# Antibody Fv design against a DUF2283 protein

The target is a DUF2283 domain-containing protein from Nocardioidaceae, possibly a single domain of it. Its binding site spans several strands and their adjoining loops, mixing small hydrophobic patches with exposed backbone and acidic side chains.

Target sequence: MTYDSEANAAYVYLIDSIAPGQVASTQVADIPLDMASINVDFDADDRVLGIEILGVDRILRAETVDAAQDITGHD

Starting Fv: VH: EVQLVESGGGLVQPGGSLRLSCAASGYNFRDLVINWVRQAPGKGLEWVGWIDAGDGEKTYAADFKRRFTFSLDTSKSTAYLQMNSLRAEDTAVYYCAKFFTRPSGKESPRPVWGQGTLVTVSS VL: DIQMTQSPSSLSASVGDRVTITCSASQDIRKELNWYQQKPGKAPKVLIYFGKILLSGVPSRFSGSGSGTDFTLTISSLQPEDFATYYCQQDYSPPYTFGQGTKVEIK

Modelled complex:
Amino acid sequence: MTYDSEANAAYVYLIDSIAPGQVASTQVADIPLDMASINVDFDADDRVLGIEILGVDRILRAETVDAAQDITGHD
Amino acid sequence: EVQLVESGGGLVQPGGSLRLSCAASGYNFRDLVINWVRQAPGKGLEWVGWIDAGDGEKTYAADFKRRFTFSLDTSKSTAYLQMNSLRAEDTAVYYCAKFFTRPSGKESPRPVWGQGTLVTVSS
Amino acid sequence: DIQMTQSPSSLSASVGDRVTITCSASQDIRKELNWYQQKPGKAPKVLIYFGKILLSGVPSRFSGSGSGTDFTLTISSLQPEDFATYYCQQDYSPPYTFGQGTKVEIK
Repeated sequence: MTYDSEANAAYVYLIDSIAPGQVASTQVADIPLDMASINVDFDADDRVLGIEILGVDRILRAETVDAAQDITGHD
Repeated sequence: EVQLVESGGGLVQPGGSLRLSCAASGYNFRDLVINWVRQAPGKGLEWVGWIDAGDGEKTYAADFKRRFTFSLDTSKSTAYLQMNSLRAEDTAVYYCAKFFTRPSGKESPRPVWGQGTLVTVSS
Repeated sequence: DIQMTQSPSSLSASVGDRVTITCSASQDIRKELNWYQQKPGKAPKVLIYFGKILLSGVPSRFSGSGSGTDFTLTISSLQPEDFATYYCQQDYSPPYTFGQGTKVEIK
């Protein structure tokens, strides 16, 4: 899992890497989250590529964030 | 970190031309999508268009595509906005910007705006 | 093109007031809505993306809500540094249009 503190966001990769254009669709979880969102990325064959977690400070435990790869400012 | 600096603004007569520059530093230029946004004095923000510095793909807002052209000089890490047939209503501060993108993209999510450059079109 | 309509165009408020600004899109933009703050002589600064997600360093008194066509920015207790012009912007489909802005002034 990667974490970007500036964007307040994390990403859980279910494959080793995601190539440009590989994400064909993104589905937002139908859950009433306050200032947070959980989104799922799919390829063109409707296979899950990863999970995008927005509003990390609202919905992830600090221990979970500490275990993530911090990519803040990584360009 | 990415920094964007606009230049080339100034006073120009109606019907004239002007080229604005957007110099990028502190980032891999080919990974940037450069947006141009203008703001007339006392008015709101207006999106002009964008150019992808990686492949040169570009999109213009409809009102500008006949008179404005984007280009790149990758050796100078610079994007250009060529403005032709200028009118009084083109008077504005022109910004170049990297917009926020969500982290699942290829680009850094951090937004960056230049300081703006003033273009004044008057006779 | 997707039109973005903000309301109100301006408001006067006191420090400590709750301020609400609305933004309506002419068509469904899902959650692809950003909120910007701009102070005189400065470039705009993004506060909120994806309708409701605060960027780091943005005070928790700012909040965003909405999806589809109707979005709201709320400042729960206005501070002196919050007097500025606020813009919504959709990033769902080019052209990436802005609302006309809402000027928040001290009463």

Numbering is sequential along each chain and follows no antibody scheme. All structures and binding effects here are model predictions, not experimental findings. Each variant is built on the incumbent, the best design so far, and compared with it.

## Light CDR-L2 and its neighbours

As a variant of the incumbent, light K31→L + light I53→M is predicted to be a far weaker binder. Light K31 rests against target V28, a contact the leucine does not hold. At light 53, methionine keeps target A36 and L54 but trades G55 for M35. Nearby, light K52 loses target M35 and light L54 loses its backbone hydrogen bond to target N8. The longer, unbranched methionine may unsettle CDR-L2, although neither mutation is tested alone.

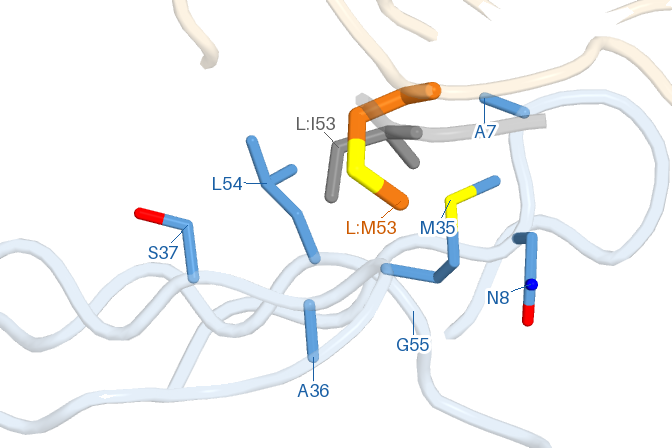
Light I53→M, with the old side chain gray, the new one orange and target residues including M35, A36, L54 and G55 blue. Here and below, any dashes link polar atoms that lie close in one sampled model; only those that persist from model to model count as bonds in the text.

When heavy Y27→F + heavy F100→S + heavy P109→E + light Y49→F is introduced, predicted binding is greatly weakened. In the incumbent, heavy F100, heavy P109 and light Y49 surround target A7, and that tyrosine also hydrogen-bonds to its backbone. Heavy Y27 has no stable partner. The variant cannot be placed reliably, but a more polar enclosure and a missing hydroxyl at light 49 plausibly suit the alanine poorly.

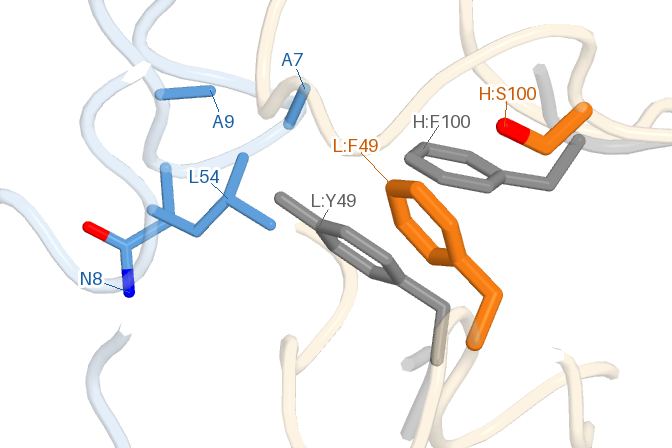
Light Y49→F + heavy F100→S, overlaid on the incumbent's pose near target A7, N8, A9 and L54.

With light K52→R + light S56→V applied, binding is expected to be reduced. Arginine reproduces the lysine's hydrogen bonds to the backbone of target L33 and A36 and its packing against M35. Valine touches target S5 and N8 but gives up the serine's hydrogen bonds to the S5 and E6 backbone, making it the likelier cause.

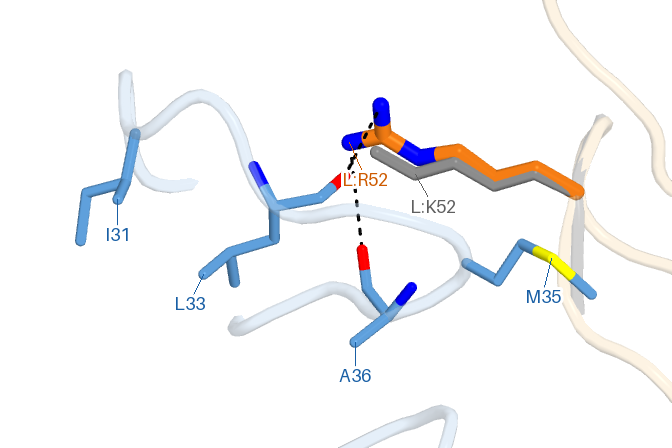
Light K52→R beside target L33, M35 and A36.

Light L55→D is predicted to make a far weaker binder than the incumbent. The leucine lies against target A7, and no dependable pose emerges for the aspartate. A carboxylate is probably costly beside this nonpolar residue and the acidic target E6.

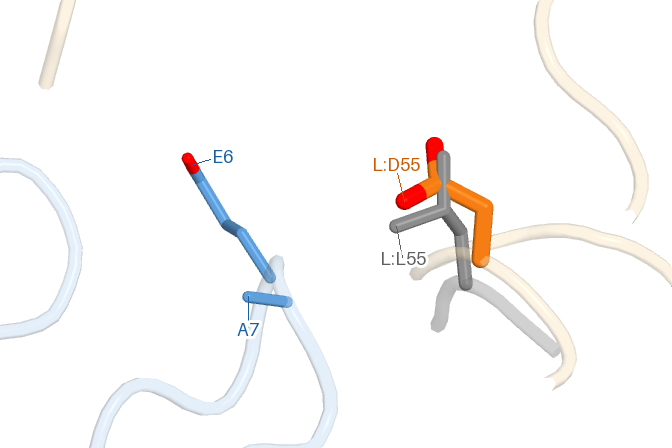
Light L55→D beside target E6 and A7.

When heavy P109→I + heavy R110→S + light L55→A + light S56→E is introduced, modelled binding falls sharply. All four original residues engage one target loop: heavy P109 and light L55 touch A7, heavy R110 forms a salt bridge with E6, and light S56 bonds to the backbone. The new arrangement is uncertain, though a glutamate near target E6 could be repelled.

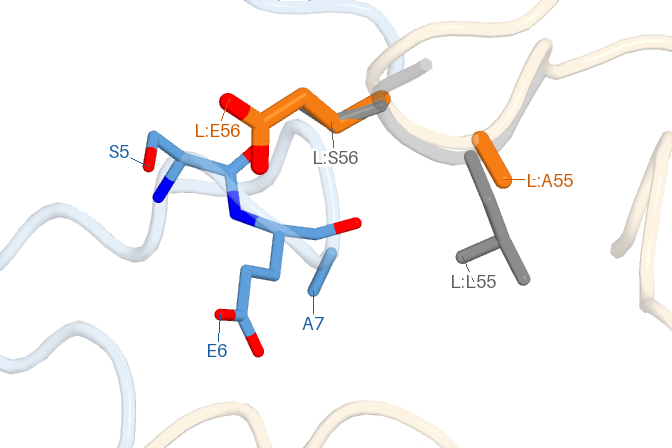
Light S56→E + light L55→A beside target S5, E6 and A7.

## The heavy CDR-H1 edge

With heavy D31→N applied, binding is expected to be maintained. The aspartate has no lasting contact, and the neutral asparagine only grazes target D75. The starting design remains the incumbent.

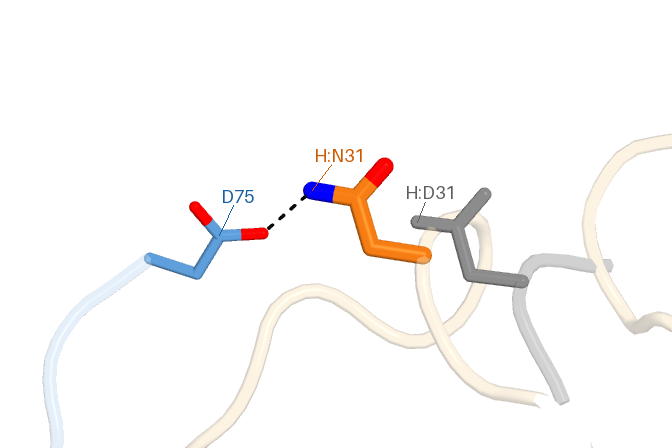
Heavy D31→N near target D75.

As a variant of the incumbent, heavy D31→E is predicted to be an about equally effective binder, and it is not kept. The longer acid finds no stable partner either, suggesting that this position contributes little. Heavy K106 loses its contact with target P20 at no evident cost.

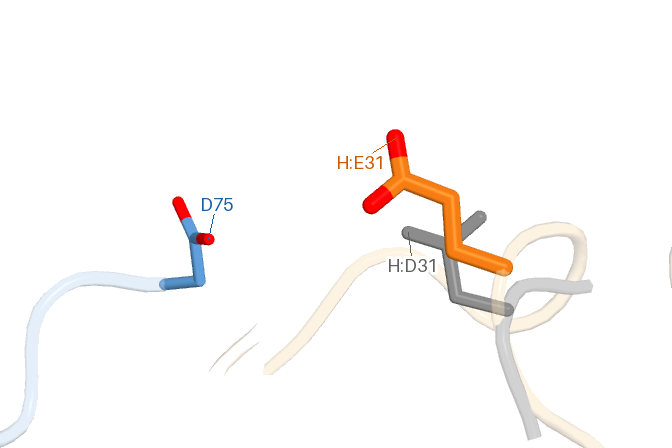
Heavy D31→E near target D75.

## Heavy CDR-H3 and the surrounding loops

When heavy F100→V + heavy S108→A + light F50→L + light S56→N is introduced, predicted binding is greatly weakened. In the incumbent, the light F50 ring covers target V28, S37, N39 and L54, a stretch of sheet that leucine may fill less well. The other mutations affect packing against target A7 (heavy F100), a glancing contact with H74 (heavy S108) and bonds to S5 and E6 (light S56). Without a trustworthy pose, the cause stays open.

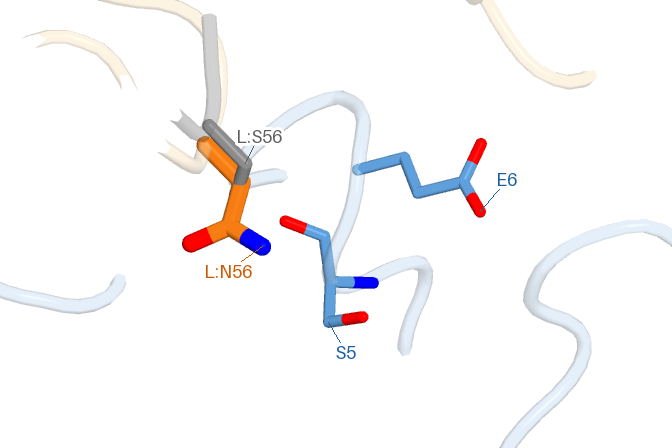
Light S56→N beside target S5 and E6.

With heavy P103→R + light L54→R applied, modelled binding is reduced. Heavy 103 leaves target A7 and A9 to lie against Y11, hydrogen-bond to T26 and form a salt bridge with D41. Light R54 keeps the leucine's contacts with target N8 and M35 but brings a positive charge close to target R58. That repulsion, or the lost proline packing, may outweigh the new polar bonds.

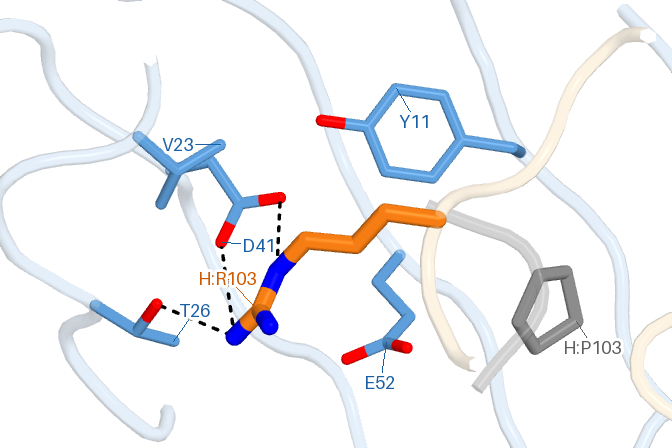
Heavy P103→R near target Y11, T26 and D41, with the incumbent overlaid on the new pose.

The variant heavy R102→A + light F50→S + light I53→L + light L54→F is predicted to bind far more weakly. It removes the heavy R102 salt bridge to target E52 and shrinks two side chains that cover target L54. It also reshapes light 53, which sits on target A36, L54 and G55, and light 54, which meets M35. No reliable complex results, perhaps because so much packing against the sheet is removed.

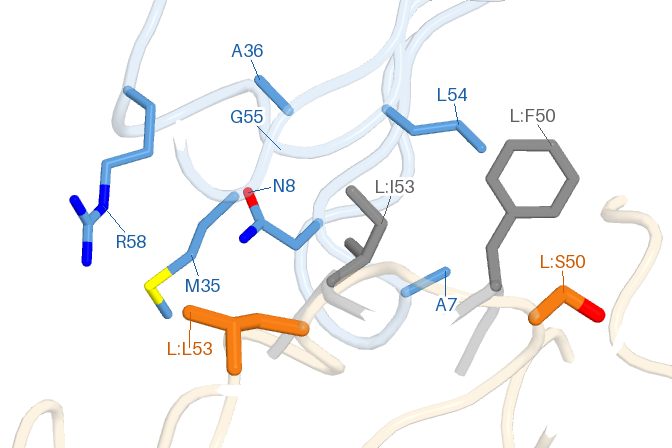
Light I53→L + light F50→S, overlaid on the incumbent's pose near target M35, A36, L54 and G55.

When heavy F100→L + light I53→A is introduced, computed binding drops steeply. Both side chains stay nonpolar but become smaller, one at target A7 and the other over A36, L54 and G55. Their new contacts cannot be established, but the result suggests that size and shape matter as well as hydrophobicity.

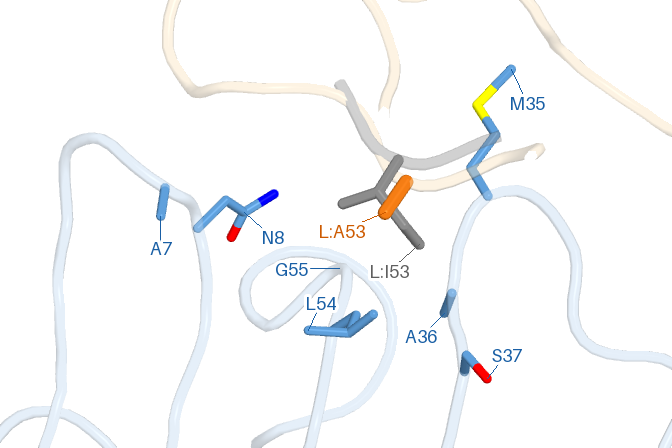
Light I53→A beside target A36, L54 and G55.

With heavy Y27→F applied alone, binding is expected to be maintained. Unlike the tyrosine, phenylalanine settles against target D75, but a nonpolar ring on a terminal acid probably offers little. The mutation is not carried forward.

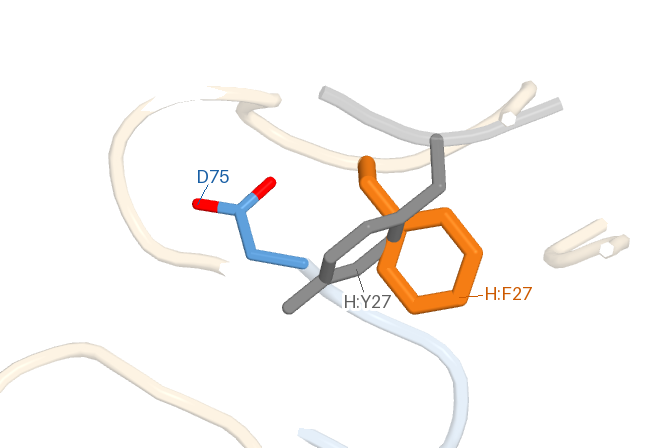
Heavy Y27→F near target D75.

As a variant of the incumbent, heavy Y27→D + heavy F100→V is predicted to be a weaker binder. Valine loses the phenylalanine's contact with target A7, while the aspartate just brushes target D75, another acid. Either could contribute. New contacts from heavy E1, N28 and P103 to target G73, D75 and Y11, respectively, do not compensate, and the starting design stays in place.

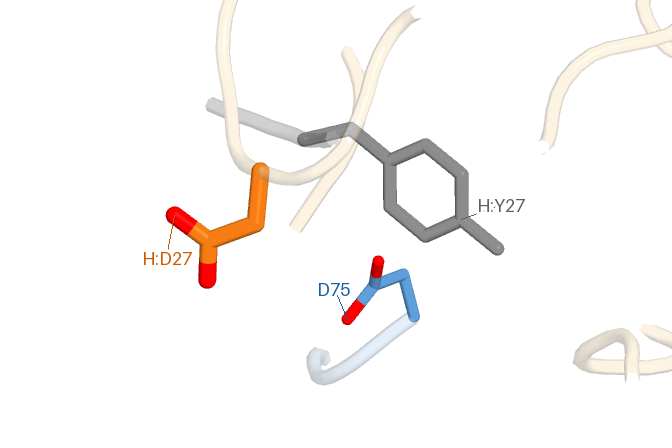
Heavy Y27→D near target D75, with the incumbent overlaid on the new pose.

When heavy P103→M is introduced, predicted binding is improved, and this variant becomes the incumbent. Proline touches target A7 and A9, whereas methionine reaches among Y3, D4, A9, A10, Y11 and I71 and makes backbone hydrogen bonds to Y13 and E52. Its neighbours gain too: heavy R102 bonds to target T26 and pairs with D41, and the heavy S104 backbone bonds to Y13. A flexible, uncharged side chain seems to fit this largely nonpolar patch, and replacing proline frees a backbone NH and may let the loop settle.

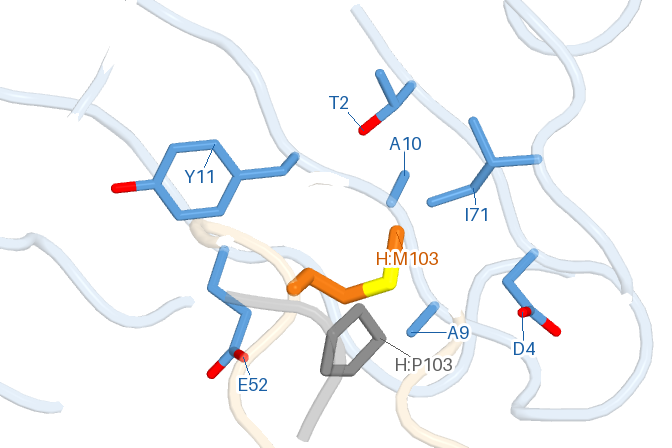
Heavy P103→M among target D4, A9, A10, Y11, E52 and I71.

With heavy I34→L + heavy K106→G + heavy E107→Q + light K31→F applied, binding is expected to be enhanced, and all four mutations are kept. Light F31 turns a marginal contact with target V28 into steady packing, and light R30 gains a hydrogen bond to the target T26 backbone. Heavy Q107 stays against target D75 without the glutamate's like charge. Heavy G106 gives up packing against target Y13 but retains the backbone bond, and heavy 34 has no stable contact before or after. Better packing and charge relief are plausible reasons, though neither is isolated.

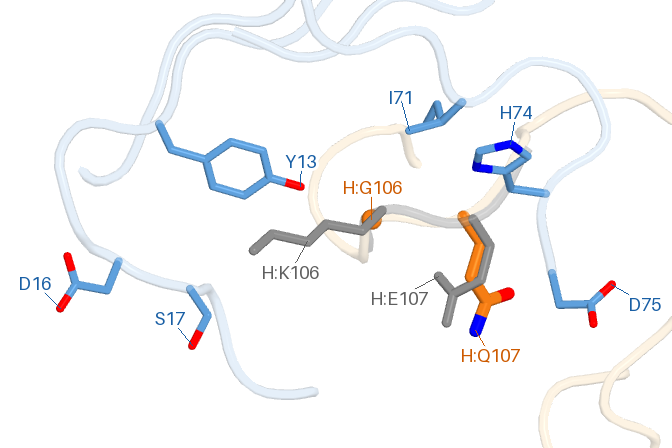
Heavy K106→G + heavy E107→Q near target Y13, H74 and D75.

As a variant of this incumbent, heavy Y27→H + heavy R110→L is predicted to be a stronger binder, and it takes over. Histidine rests against target D75, which the tyrosine only skims. Leucine gives up the salt bridge to target E6 but still lies against it and adds A7, which light L55 no longer touches. The salt bridge thus appears dispensable here, though the gain could come from either mutation.

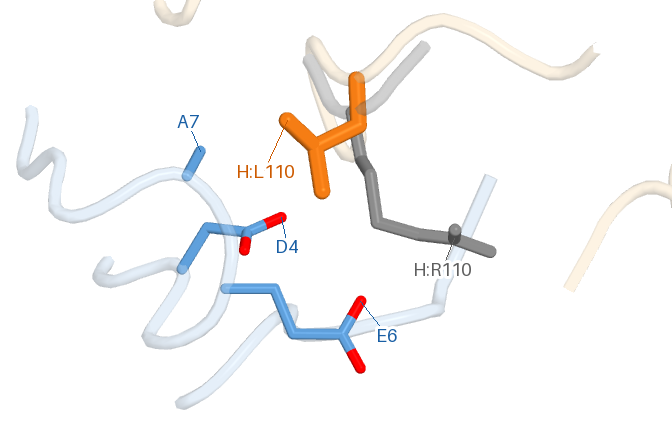
Heavy R110→L beside target D4, E6 and A7.

When light G51→A is introduced, predicted binding is essentially unchanged, and the incumbent stands. Neither residue makes a lasting target contact. Elsewhere, heavy S108 picks up target G73 without evident benefit.

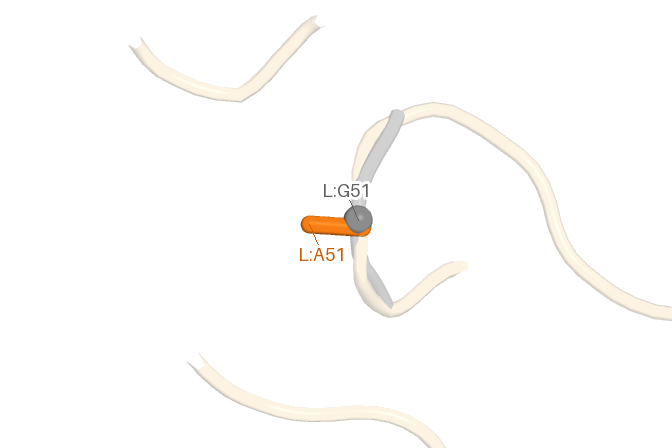
Light G51→A, with no target residue close enough to be drawn.

## The whole interface

The best design carries heavy Y27→H + I34→L + P103→M + K106→G + E107→Q + R110→L and light K31→F. It is predicted to bind far better than the start, and its interface is modelled with confidence.

Final Fv: VH: EVQLVESGGGLVQPGGSLRLSCAASGHNFRDLVLNWVRQAPGKGLEWVGWIDAGDGEKTYAADFKRRFTFSLDTSKSTAYLQMNSLRAEDTAVYYCAKFFTRMSGGQSPLPVWGQGTLVTVSS VL: DIQMTQSPSSLSASVGDRVTITCSASQDIRFELNWYQQKPGKAPKVLIYFGKILLSGVPSRFSGSGSGTDFTLTISSLQPEDFATYYCQQDYSPPYTFGQGTKVEIK

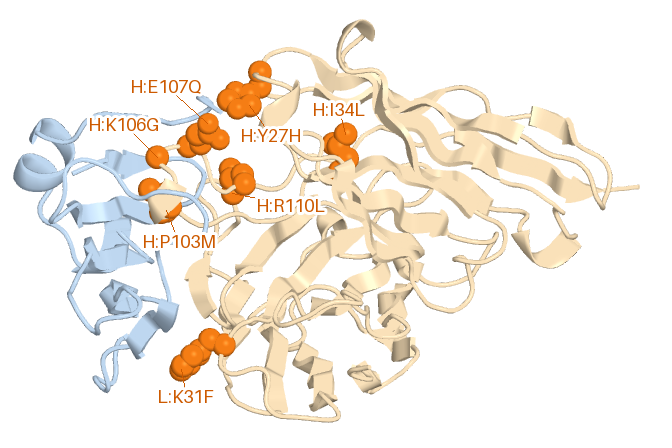
The final complex, with the target pale blue, the binder pale orange and side chains that differ from the start as orange spheres.

The predictions favor a long, flexible, nonpolar side chain at heavy 103, against target A9, A10, Y11 and I71; methionine there is the only gain traced to a single mutation. Around it, they favor heavy R102 paired with target D41 and E52, and a CDR-H3 backbone able to bond to target Y13. Support for an aromatic ring at light 31, a neutral amide at heavy 107 and leucine at heavy 110 comes only from combinations.

On the light chain, the predictions favor keeping Y49 and S56 as hydroxyl donors to the target backbone, aromatic F50 and branched I53 over target L54, and a long hydrogen-bond donor at light 52, again largely on evidence from combined mutations. They clearly disfavor aspartate at light 55. More tentatively, they argue against a positive charge at light 54 near target R58 and against shrinking heavy F100 or the side chains that cover target L54.